The target is a DUF6894 domain-containing protein from the Rhizobium/Agrobacterium group.

Target sequence: MTRYFFQIRRGGVTITDEEGDEFDSIDEAHANAIRAVRELLAARIKNGAMILDEHMEIRDETGALVVAVSFHDVIKRHLGR

Starting antibody Fv, numbered sequentially along each chain: VH: QVQLVQSGAEVKKPGSSVKVSCKASGYSIDYGSIHWVRQAPGQGLEWMGWINPSVDETQYNEKFKGRVTITADKSTSTAYMELSSLRSEDTAVYYCARALGAIDYWGQGTTVTVSS VL: DIQMTQSPSSLSASVGDRVTITCKASQNIRTGVAWYQQKPGKAPKSLISSASSLKSGVPSRFSGSGSGTDFTLTISSLQPEDFATYFCQQHKGDLYTFGQGTKVEIK

Modelled complex:
């Protein structure tokens, strides 16, 4: 189990994740981030909000950036092209 | 098996620019970050910066800010490092490297020689 | 910037010796240290990340320890193929810094 932290970058604003969560691998943490981004995107669409150019960062316990997930790339997968 | 293959050696004049390529295979370039590290003859390793290709985000060593540009092309799985206003002290081997937090795989290196 | 200071800058040792290389960070970096091995004319190889996590395929004679500011790479029984230069690197956050390196030579 490794603790990963999921923070959101939106323009110049960062929404940090101080608690993190534990996963067996970075692949599992990455899949969790994609699901979380889908949920955030669904809420934006439901509320009539714009999908902005933002992303979720996965960071490890050292604070190093491991992987990032683009909101635009996640929504693009659902657009059929 | 993760592989990073770099472009060939370059000889440049002072004041010019160099652009080194780094082609990734064996994984998705969207996964993790690509770092650039150089090593002058007989010297240690010097970190230059990184790019996270999935979101096109970069960080640079302040020493090189204004002279270095790191980019990536996801469609070709290739990262690039461009260093401008070359000086003789920029003569070095330039490495690309993948990181998932820490660096875990290195390219073979590209020798750049800056001479008048 | 976080500075990384390695010691010693070089050492001579015999096959079978226990070798210890230290690295000091200028500020607390928790466990954000990696170690690399480099032989002449070759790219570096990753040995250890996060202070103590051994990369797959690296011999178990290599180990890392430490947290905060003081970090150690240990080779428990030096082998002929271990003659190389070793680098520590901090990888806390977005900025990365290498130590100056430690050259390990055969006596």
């Amino acid at each position: 189990m490794t603790r990963y932290f999921f923070q959101i970058r939106r323009g110049g604003v960062t929404i940090t994740d101080e608690e993190g969560d534990e996963f067996d691998s970075i692949d599992e943490a990455h899949a969790n981030a994609i699901r979380a981004v889908r949920e955030l995107l669904a809420a934006r669409i439901k509320n009539g909000a714009m999908i902005l150019d933002e992303h979720m960062e996965i960071r490890d316990e050292t604070g190093a950036l491991v992987v990032a997930v683009s909101f635009h790339d996640v929504i693009k997968r659902h657009l059929g092209r | 098996q993760v592989q990073l293959v770099q472009s060939g050696a370059e000889v440049k004049k002072p004041g010019s620019s160099v652009k080194v390529s780094c082609k990734a295979s064996g994984y998705s370039i969207d996964y993790g970050s690509i770092h650039w590290v150089r090593q002058a003859p007989g010297q240690g390793l010097e970190w230059m910066g990184w790019i996270n290709p999935s979101v096109d985000e970069t960080q640079y060593n302040e020493k090189f800010k204004g002279r270095v540009t790191i980019t990536a092309d996801k469609s070709t799985s290739t990262a690039y490092m461009e260093l401008s206003s070359l000086r003789s002290e920029d003569t070095a081997v330039y490495y690309c490297a993948r990181a998932l937090g820490a660096i875990d795989y290195w390219g073979q290196g590209t020798t750049v020689t800056v001479s008048s | 910037d976080i500075q990384m200071t390695q010691s010693p800058s070089s050492l001579s040792a015999s096959v079978g010796d226990r070798v210890t290389i230290t690295c000091k960070a200028s500020q607390n970096i928790r466990t954000g240290v990696a170690w690399y091995q480099q032989k002449p004319g070759k790219a570096p190889k990753s040995l250890i990340s996060s202070a103590s996590s051994l990369k797959s395929g690296v011999p178990s004679r290599f180990s890392g320890s430490g947290s905060g500011t003081d970090f150690t790479l240990t080779i428990s029984s030096l082998q002929p193929e271990d003659f190389a230069t070793y680098f520590c690197q901090q990888h806390k956050g977005d900025l990365y810094t290498f130590g100056q390196g430690t050259k390990v030579e055969i006596k």

The structures and effects described here are a model's predictions, plausible but untested by experiment.

The first variant carries heavy-chain Gly101Trp, in CDR-H3. Judged against the starting design, its predicted hold on the target is far looser. The glycine makes a backbone-to-backbone hydrogen bond with target Leu65, while with tryptophan the model cannot settle on a binding arrangement. Such a close approach of two backbones probably leaves no room for a large ring.

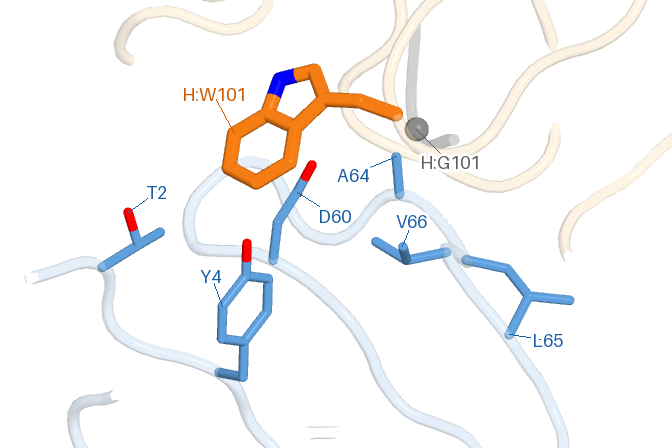
Heavy-chain Gly101Trp overlaid on the earlier pose, with the old residue gray, the new one orange and target residues, including Leu65 and Val66, blue. Each close-up shows one of several predicted models, with close polar atoms joined by dashes; some don't hold up in repeat predictions, and the text doesn't count them.

With heavy-chain Asn52Ser, in CDR-H2, affinity is estimated to be higher than that of the starting design. Asparagine rests against target Leu65, whereas the smaller serine only grazes Leu65 and Ala68. Heavy-chain Leu100 also shifts from target Val66 to Ile26. The contacts give no clear reason for the gain, but this becomes the best design so far.

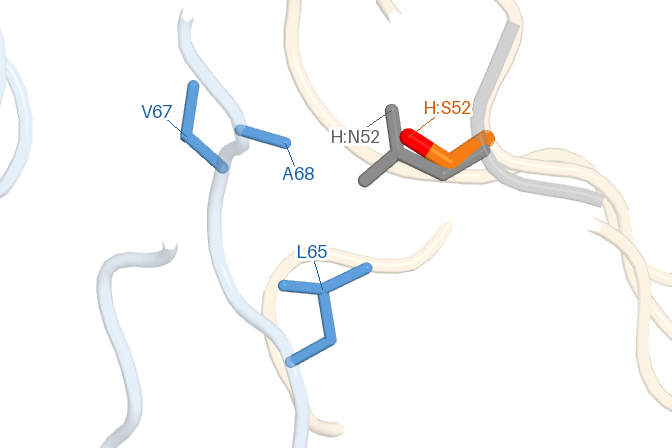
Heavy-chain Asn52Ser beside target Leu65, Val67 and Ala68.

For light-chain Gly32Lys, in CDR-L1, predicted affinity is severely compromised. The glycine just brushes target Thr62, and the lysine variant has no reliable placement on the target. The target's loop may need the space that glycine leaves open.

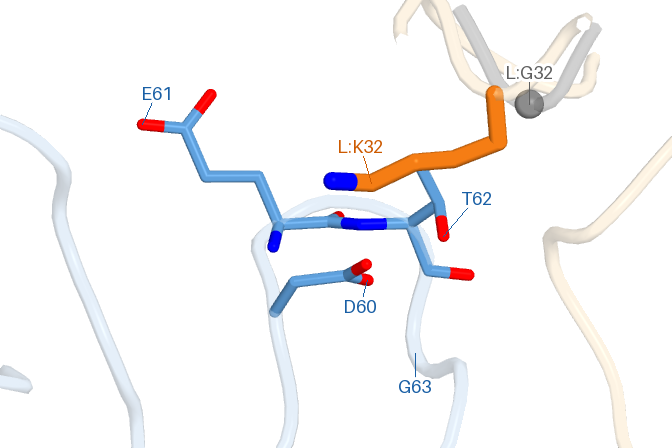
Light-chain Gly32Lys overlaid on the earlier pose, near target Glu61 and Thr62.

Light-chain Asp94Phe, in CDR-L3, is one to drop, as it is expected to bind much worse. Aspartate forms a salt bridge with target Arg59, and with phenylalanine the modelled complex becomes uncertain. A bulky, neutral ring is presumably a poor substitute for a negative charge facing that arginine.

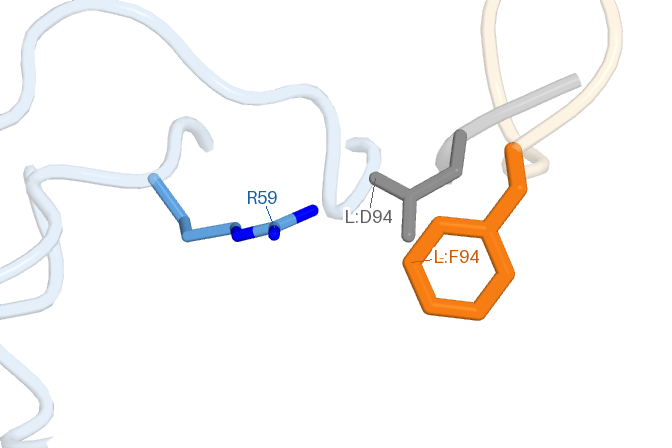
Light-chain Asp94Phe overlaid on the earlier pose, next to target Arg59.

The next variant combines heavy-chain Tyr31Trp and Val55Thr with light-chain Gly32Leu. Against the best design so far, its computed grip is far looser. Before the change, heavy-chain Tyr31 in CDR-H1 lies against target Ile26, His30 and Val67 and hydrogen-bonds to Asp27. Heavy-chain Val55 in CDR-H2 covers target His55, Ala68 and Ser70, and light-chain Gly32 sits by target Thr62. Afterwards no dependable pose emerges, and this variant alone cannot tell us which substitution is responsible.

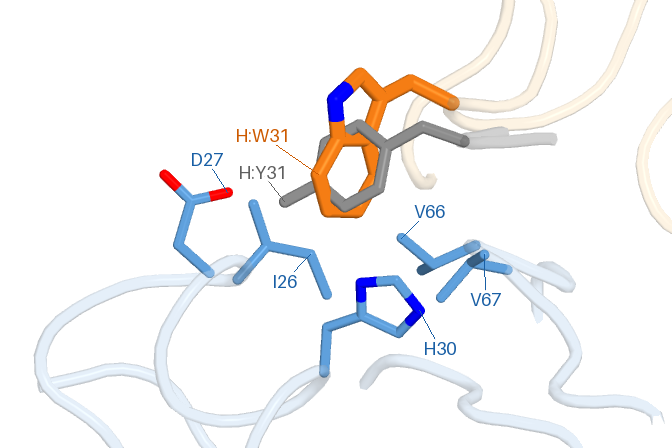
Heavy-chain Tyr31Trp, with target Ile26, Asp27, His30 and Val67.

Heavy-chain Asp30Ile, in CDR-H1, has an estimated affinity far below that of the best design so far. The aspartate sits near target Asp73, a seemingly unhelpful pairing of like charges. Isoleucine removes that pairing and lightly touches target Val67, while heavy-chain Tyr31 and Gly32 gain hydrogen bonds to target His30 and Val66. These contacts do not explain the loss.

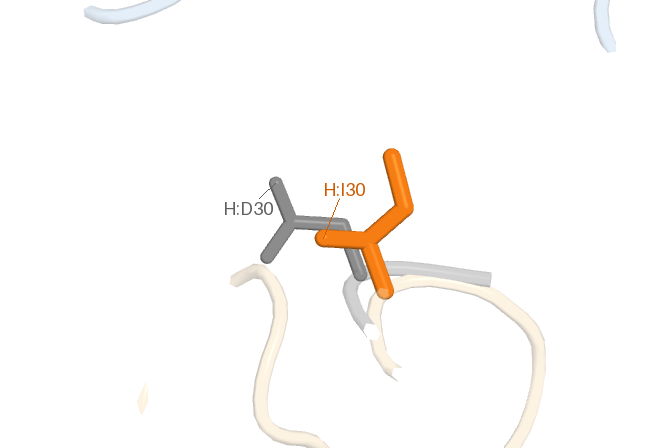
Heavy-chain Asp30Ile, with no target residue close enough to be drawn.

With heavy-chain Gly32Leu, further along that loop, predicted affinity is badly compromised. Glycine skims target Val66 and Val67, and leucine leaves the model without a convincing complex. Those greasy neighbors might suit leucine chemically, but there is probably too little space for it.

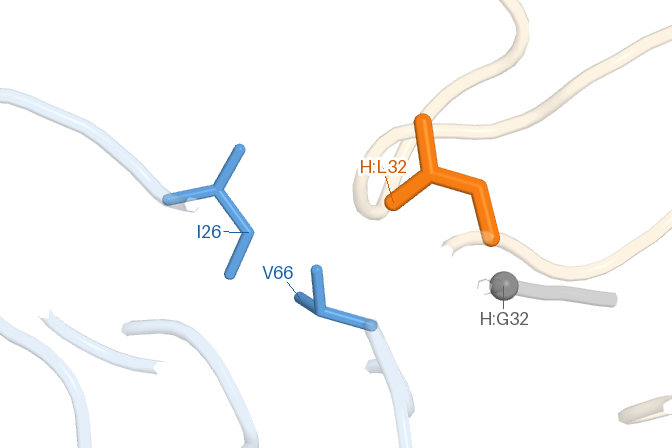
Heavy-chain Gly32Leu near target Ile26 and Val66.

Heavy-chain Asp30Glu is set aside, with binding predicted to be worse. The longer glutamate keeps the negative charge near target Asp73, and hydrogen bonds appear from heavy-chain Gly32 to target Val66 and from light-chain His91 to target Thr62. The penalty is smaller than with isoleucine. Perhaps the charge is useful and the shorter aspartate best supports the loop's shape, though the contacts cannot show this.

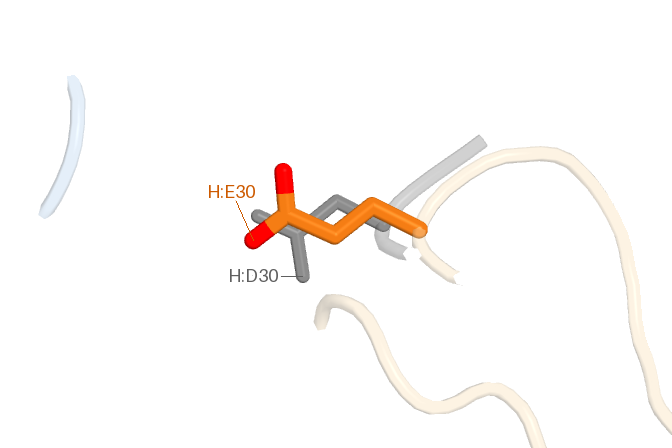
Heavy-chain Asp30Glu, with no target residue within drawing range.

Light-chain Gly93Asn, in CDR-L3, has a far looser modelled hold than the best design so far. The glycine's backbone hydrogen-bonds to the backbone of target Thr62, whereas asparagine makes no lasting contact. New contacts from the heavy chain to target Val66 and His55 do not compensate. Glycine may allow a loop shape that asparagine disturbs.

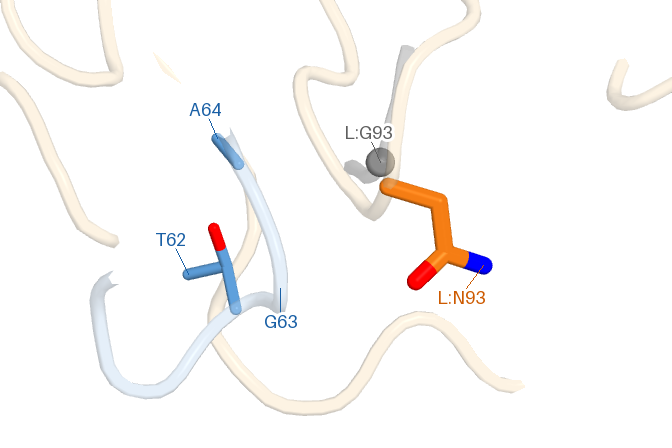
Light-chain Gly93Asn beside target Thr62, Gly63 and Ala64.

For heavy-chain Ser52Val, estimated affinity is close to that of the best design so far. Valine nestles against target Leu65, which serine only grazes, and hydrogen bonds form from the heavy chain to target His30, His55 and Val66. Meanwhile heavy-chain Leu100 leaves target Ile26, and light-chain Gly93 loses its bond to target Thr62. Gains and losses may cancel, and serine stays.

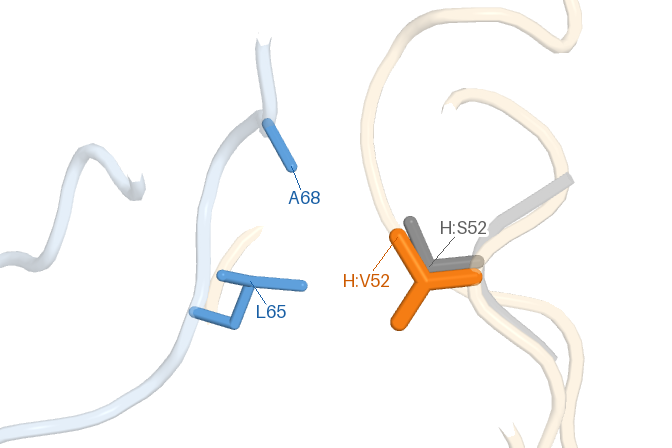
Heavy-chain Ser52Val beside target Leu65 and Ala68.

With heavy-chain Tyr31Ile, computed affinity is compromised. Tyrosine lays its ring against target Ile26, His30 and Val67 and hydrogen-bonds to both the side chain and the backbone of Asp27. Isoleucine makes only glancing contact with this patch. Hydrogen bonds reshuffle elsewhere, but the likeliest explanation is that this site rewards a flat ring with a polar tip.

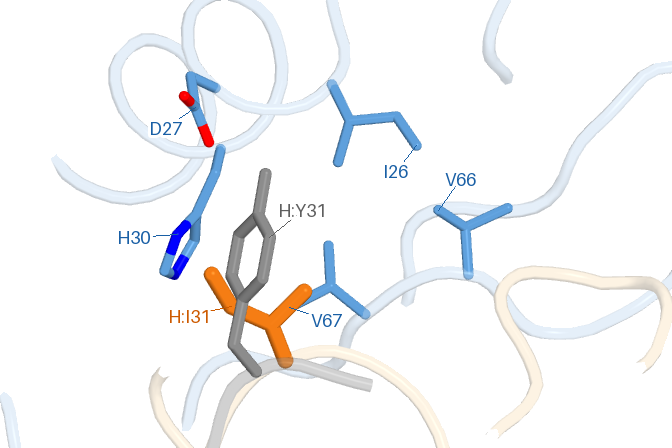
Heavy-chain Tyr31Ile facing target Ile26, Asp27, His30 and Val67.

Light-chain Gly32Leu, now on its own, is a discard, predicted to bind much worse. The glycine's light touch on target Thr62 gives way to an unresolved pose. Both lysine and leucine fare badly here, which points to size more than charge. This substitution could by itself account for the earlier triple variant's result, leaving its two companions unjudged.

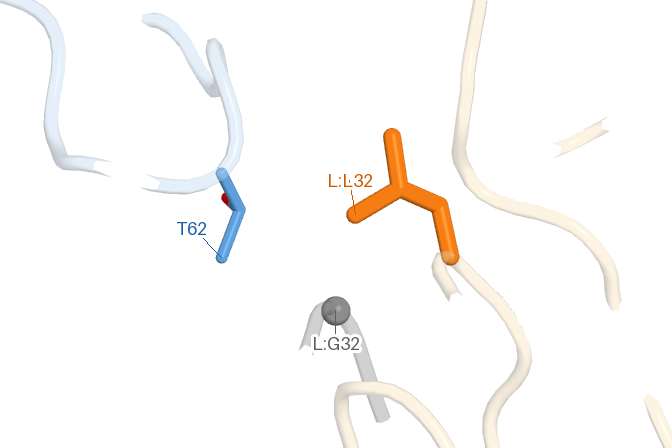
Light-chain Gly32Leu next to target Thr62.

Heavy-chain Gly101Met gives a far looser predicted hold than the best design so far. Glycine pairs with the backbone of target Leu65, and methionine, like tryptophan, yields no trustworthy complex. Even a flexible, unbranched side chain seems to be too much here.

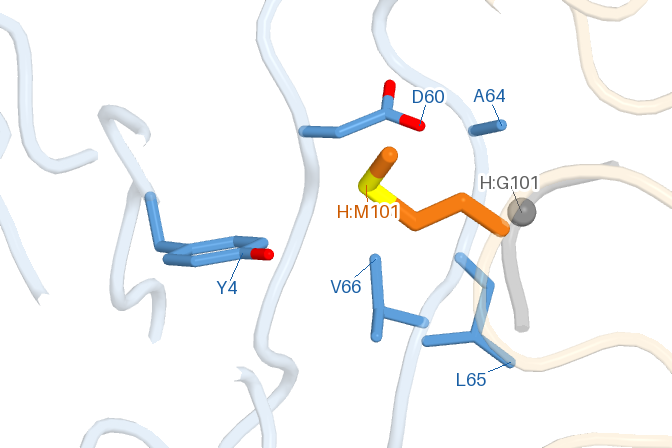
Heavy-chain Gly101Met overlaid on the earlier pose, near target Ala64, Leu65 and Val66.

Heavy-chain Glu57Lys, in CDR-H2, has an estimated affinity higher than that of the best design so far. The original glutamate forms a salt bridge with target Arg9 but lies close to the target's own Glu57. Lysine reverses the arrangement, bridging to target Glu57 while sitting near target Arg9 and Arg59. In this patch of mixed charge, pairing with the acid appears to matter more. The lysine is carried forward.

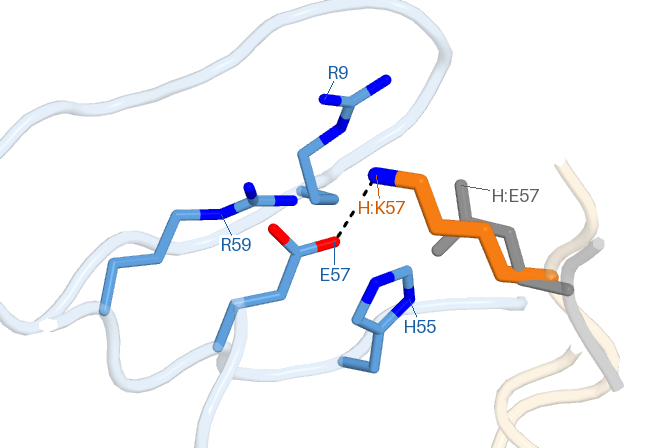
Heavy-chain Glu57Lys among target Arg9, His55, Glu57 and Arg59.

For heavy-chain Val55Ile together with light-chain Arg30Lys and Lys92Phe, predicted affinity is improved. Isoleucine keeps valine's contacts with target His55, Ala68 and Ser70 and also reaches target Glu57. In CDR-L3, phenylalanine presses on target Thr62, which lysine only brushed. In CDR-L1, lysine grazes target Glu61 much as arginine did. Heavy-chain Lys57 is also no longer close to target Arg9. Fuller packing is a plausible cause, though no single substitution can take the credit, and all three are kept.

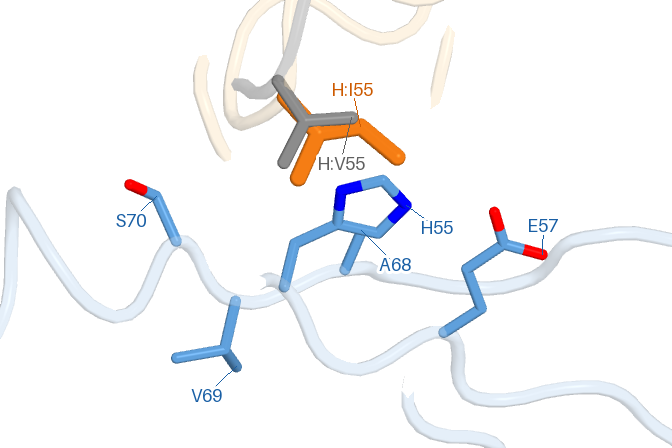
Heavy-chain Val55Ile against target His55, Glu57, Ala68 and Ser70.

The variant combining heavy-chain Ser52Asn and Leu100Ile with light-chain Phe92Tyr is dropped, with much worse binding expected. Asparagine leans on target Leu65 again, and the isoleucine in CDR-H3 meets target Val66 where leucine met Ile26. Tyrosine covers target Thr62 as phenylalanine did, and heavy-chain Asp30 no longer lies near target Asp73. Undoing the earlier gain at heavy-chain position 52 may contribute, but the three effects cannot be separated.

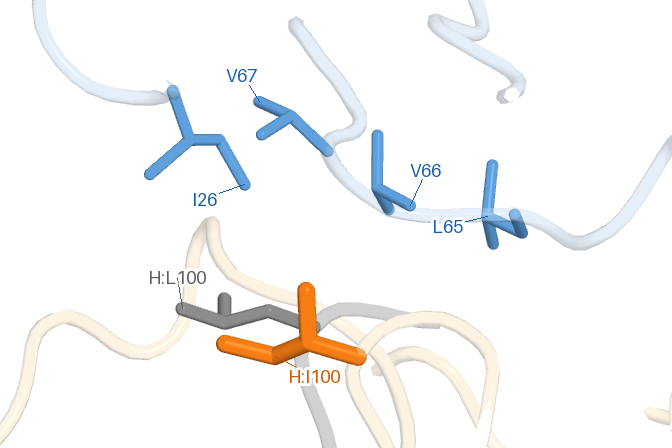
Heavy-chain Leu100Ile, with target Ile26, Leu65, Val66 and Val67.

Light-chain His91Gly, in CDR-L3, has a looser predicted hold than the best design so far. Histidine sits against target Thr62 and hydrogen-bonds to it through its own backbone, while glycine only skims Thr62 and Ala64. Heavy-chain Ile55 also loses touch with target Glu57, and heavy-chain Lys57 is near target Arg9 again. Removing the ring probably leaves the target's loop less well supported.

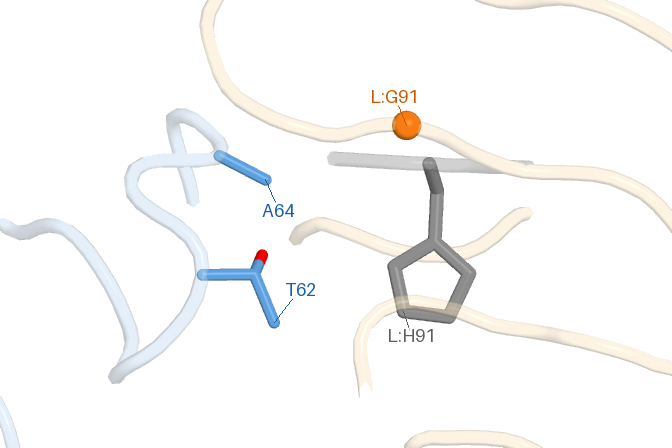
Light-chain His91Gly beside target Thr62 and Ala64.

The best design overall carries heavy-chain Asn52Ser, Val55Ile and Glu57Lys with light-chain Arg30Lys and Lys92Phe. It is predicted to bind far better than the starting design, and its interface is modelled with confidence.

Final sequence: VH: QVQLVQSGAEVKKPGSSVKVSCKASGYSIDYGSIHWVRQAPGQGLEWMGWISPSIDKTQYNEKFKGRVTITADKSTSTAYMELSSLRSEDTAVYYCARALGAIDYWGQGTTVTVSS VL: DIQMTQSPSSLSASVGDRVTITCKASQNIKTGVAWYQQKPGKAPKSLISSASSLKSGVPSRFSGSGSGTDFTLTISSLQPEDFATYFCQQHFGDLYTFGQGTKVEIK

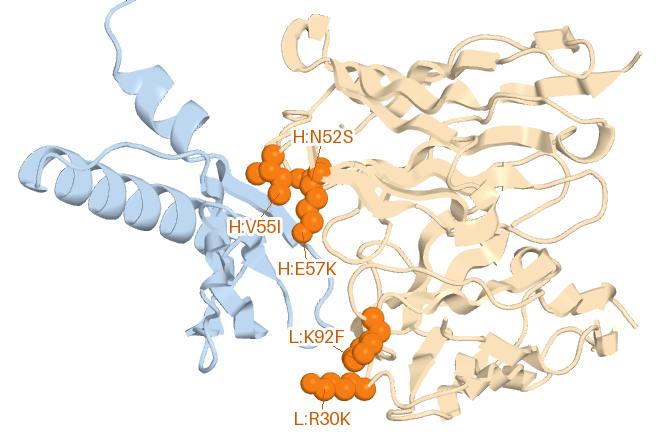
The final complex, with the target pale blue, the binder pale orange and the side chains that differ from the start shown as orange spheres.

The predictions favor a binder that lies close along the target's stretch from Thr62 to Ala68. That appears to require glycine at heavy-chain positions 32 and 101 and light-chain positions 32 and 93, where every replacement tried brings a large predicted loss.

Around those glycines, the models favor well-placed rings: tyrosine at heavy-chain 31 for target Ile26, Asp27, His30 and Val67, and histidine at light-chain 91 for target Thr62. Phenylalanine at light-chain 92 and isoleucine at heavy-chain 55 add packing, though their support comes only from a combined variant. Heavy-chain 52 does best with a compact serine or valine. Heavy-chain Trp50, Ser54 and Lys74 meet target Leu65, Ala68 and Asp73 respectively but are never varied, and heavy-chain Leu100, on target Ile26, is never varied alone.

The favored charges are a lysine at heavy-chain 57 for target Glu57, an aspartate at light-chain 94 for target Arg59, and an aspartate at heavy-chain 30 despite nearby target Asp73. On these predictions, the things to avoid are adding bulk at the glycines, stripping the rings from heavy-chain 31 or light-chain 91, and trading either aspartate for a hydrophobic residue.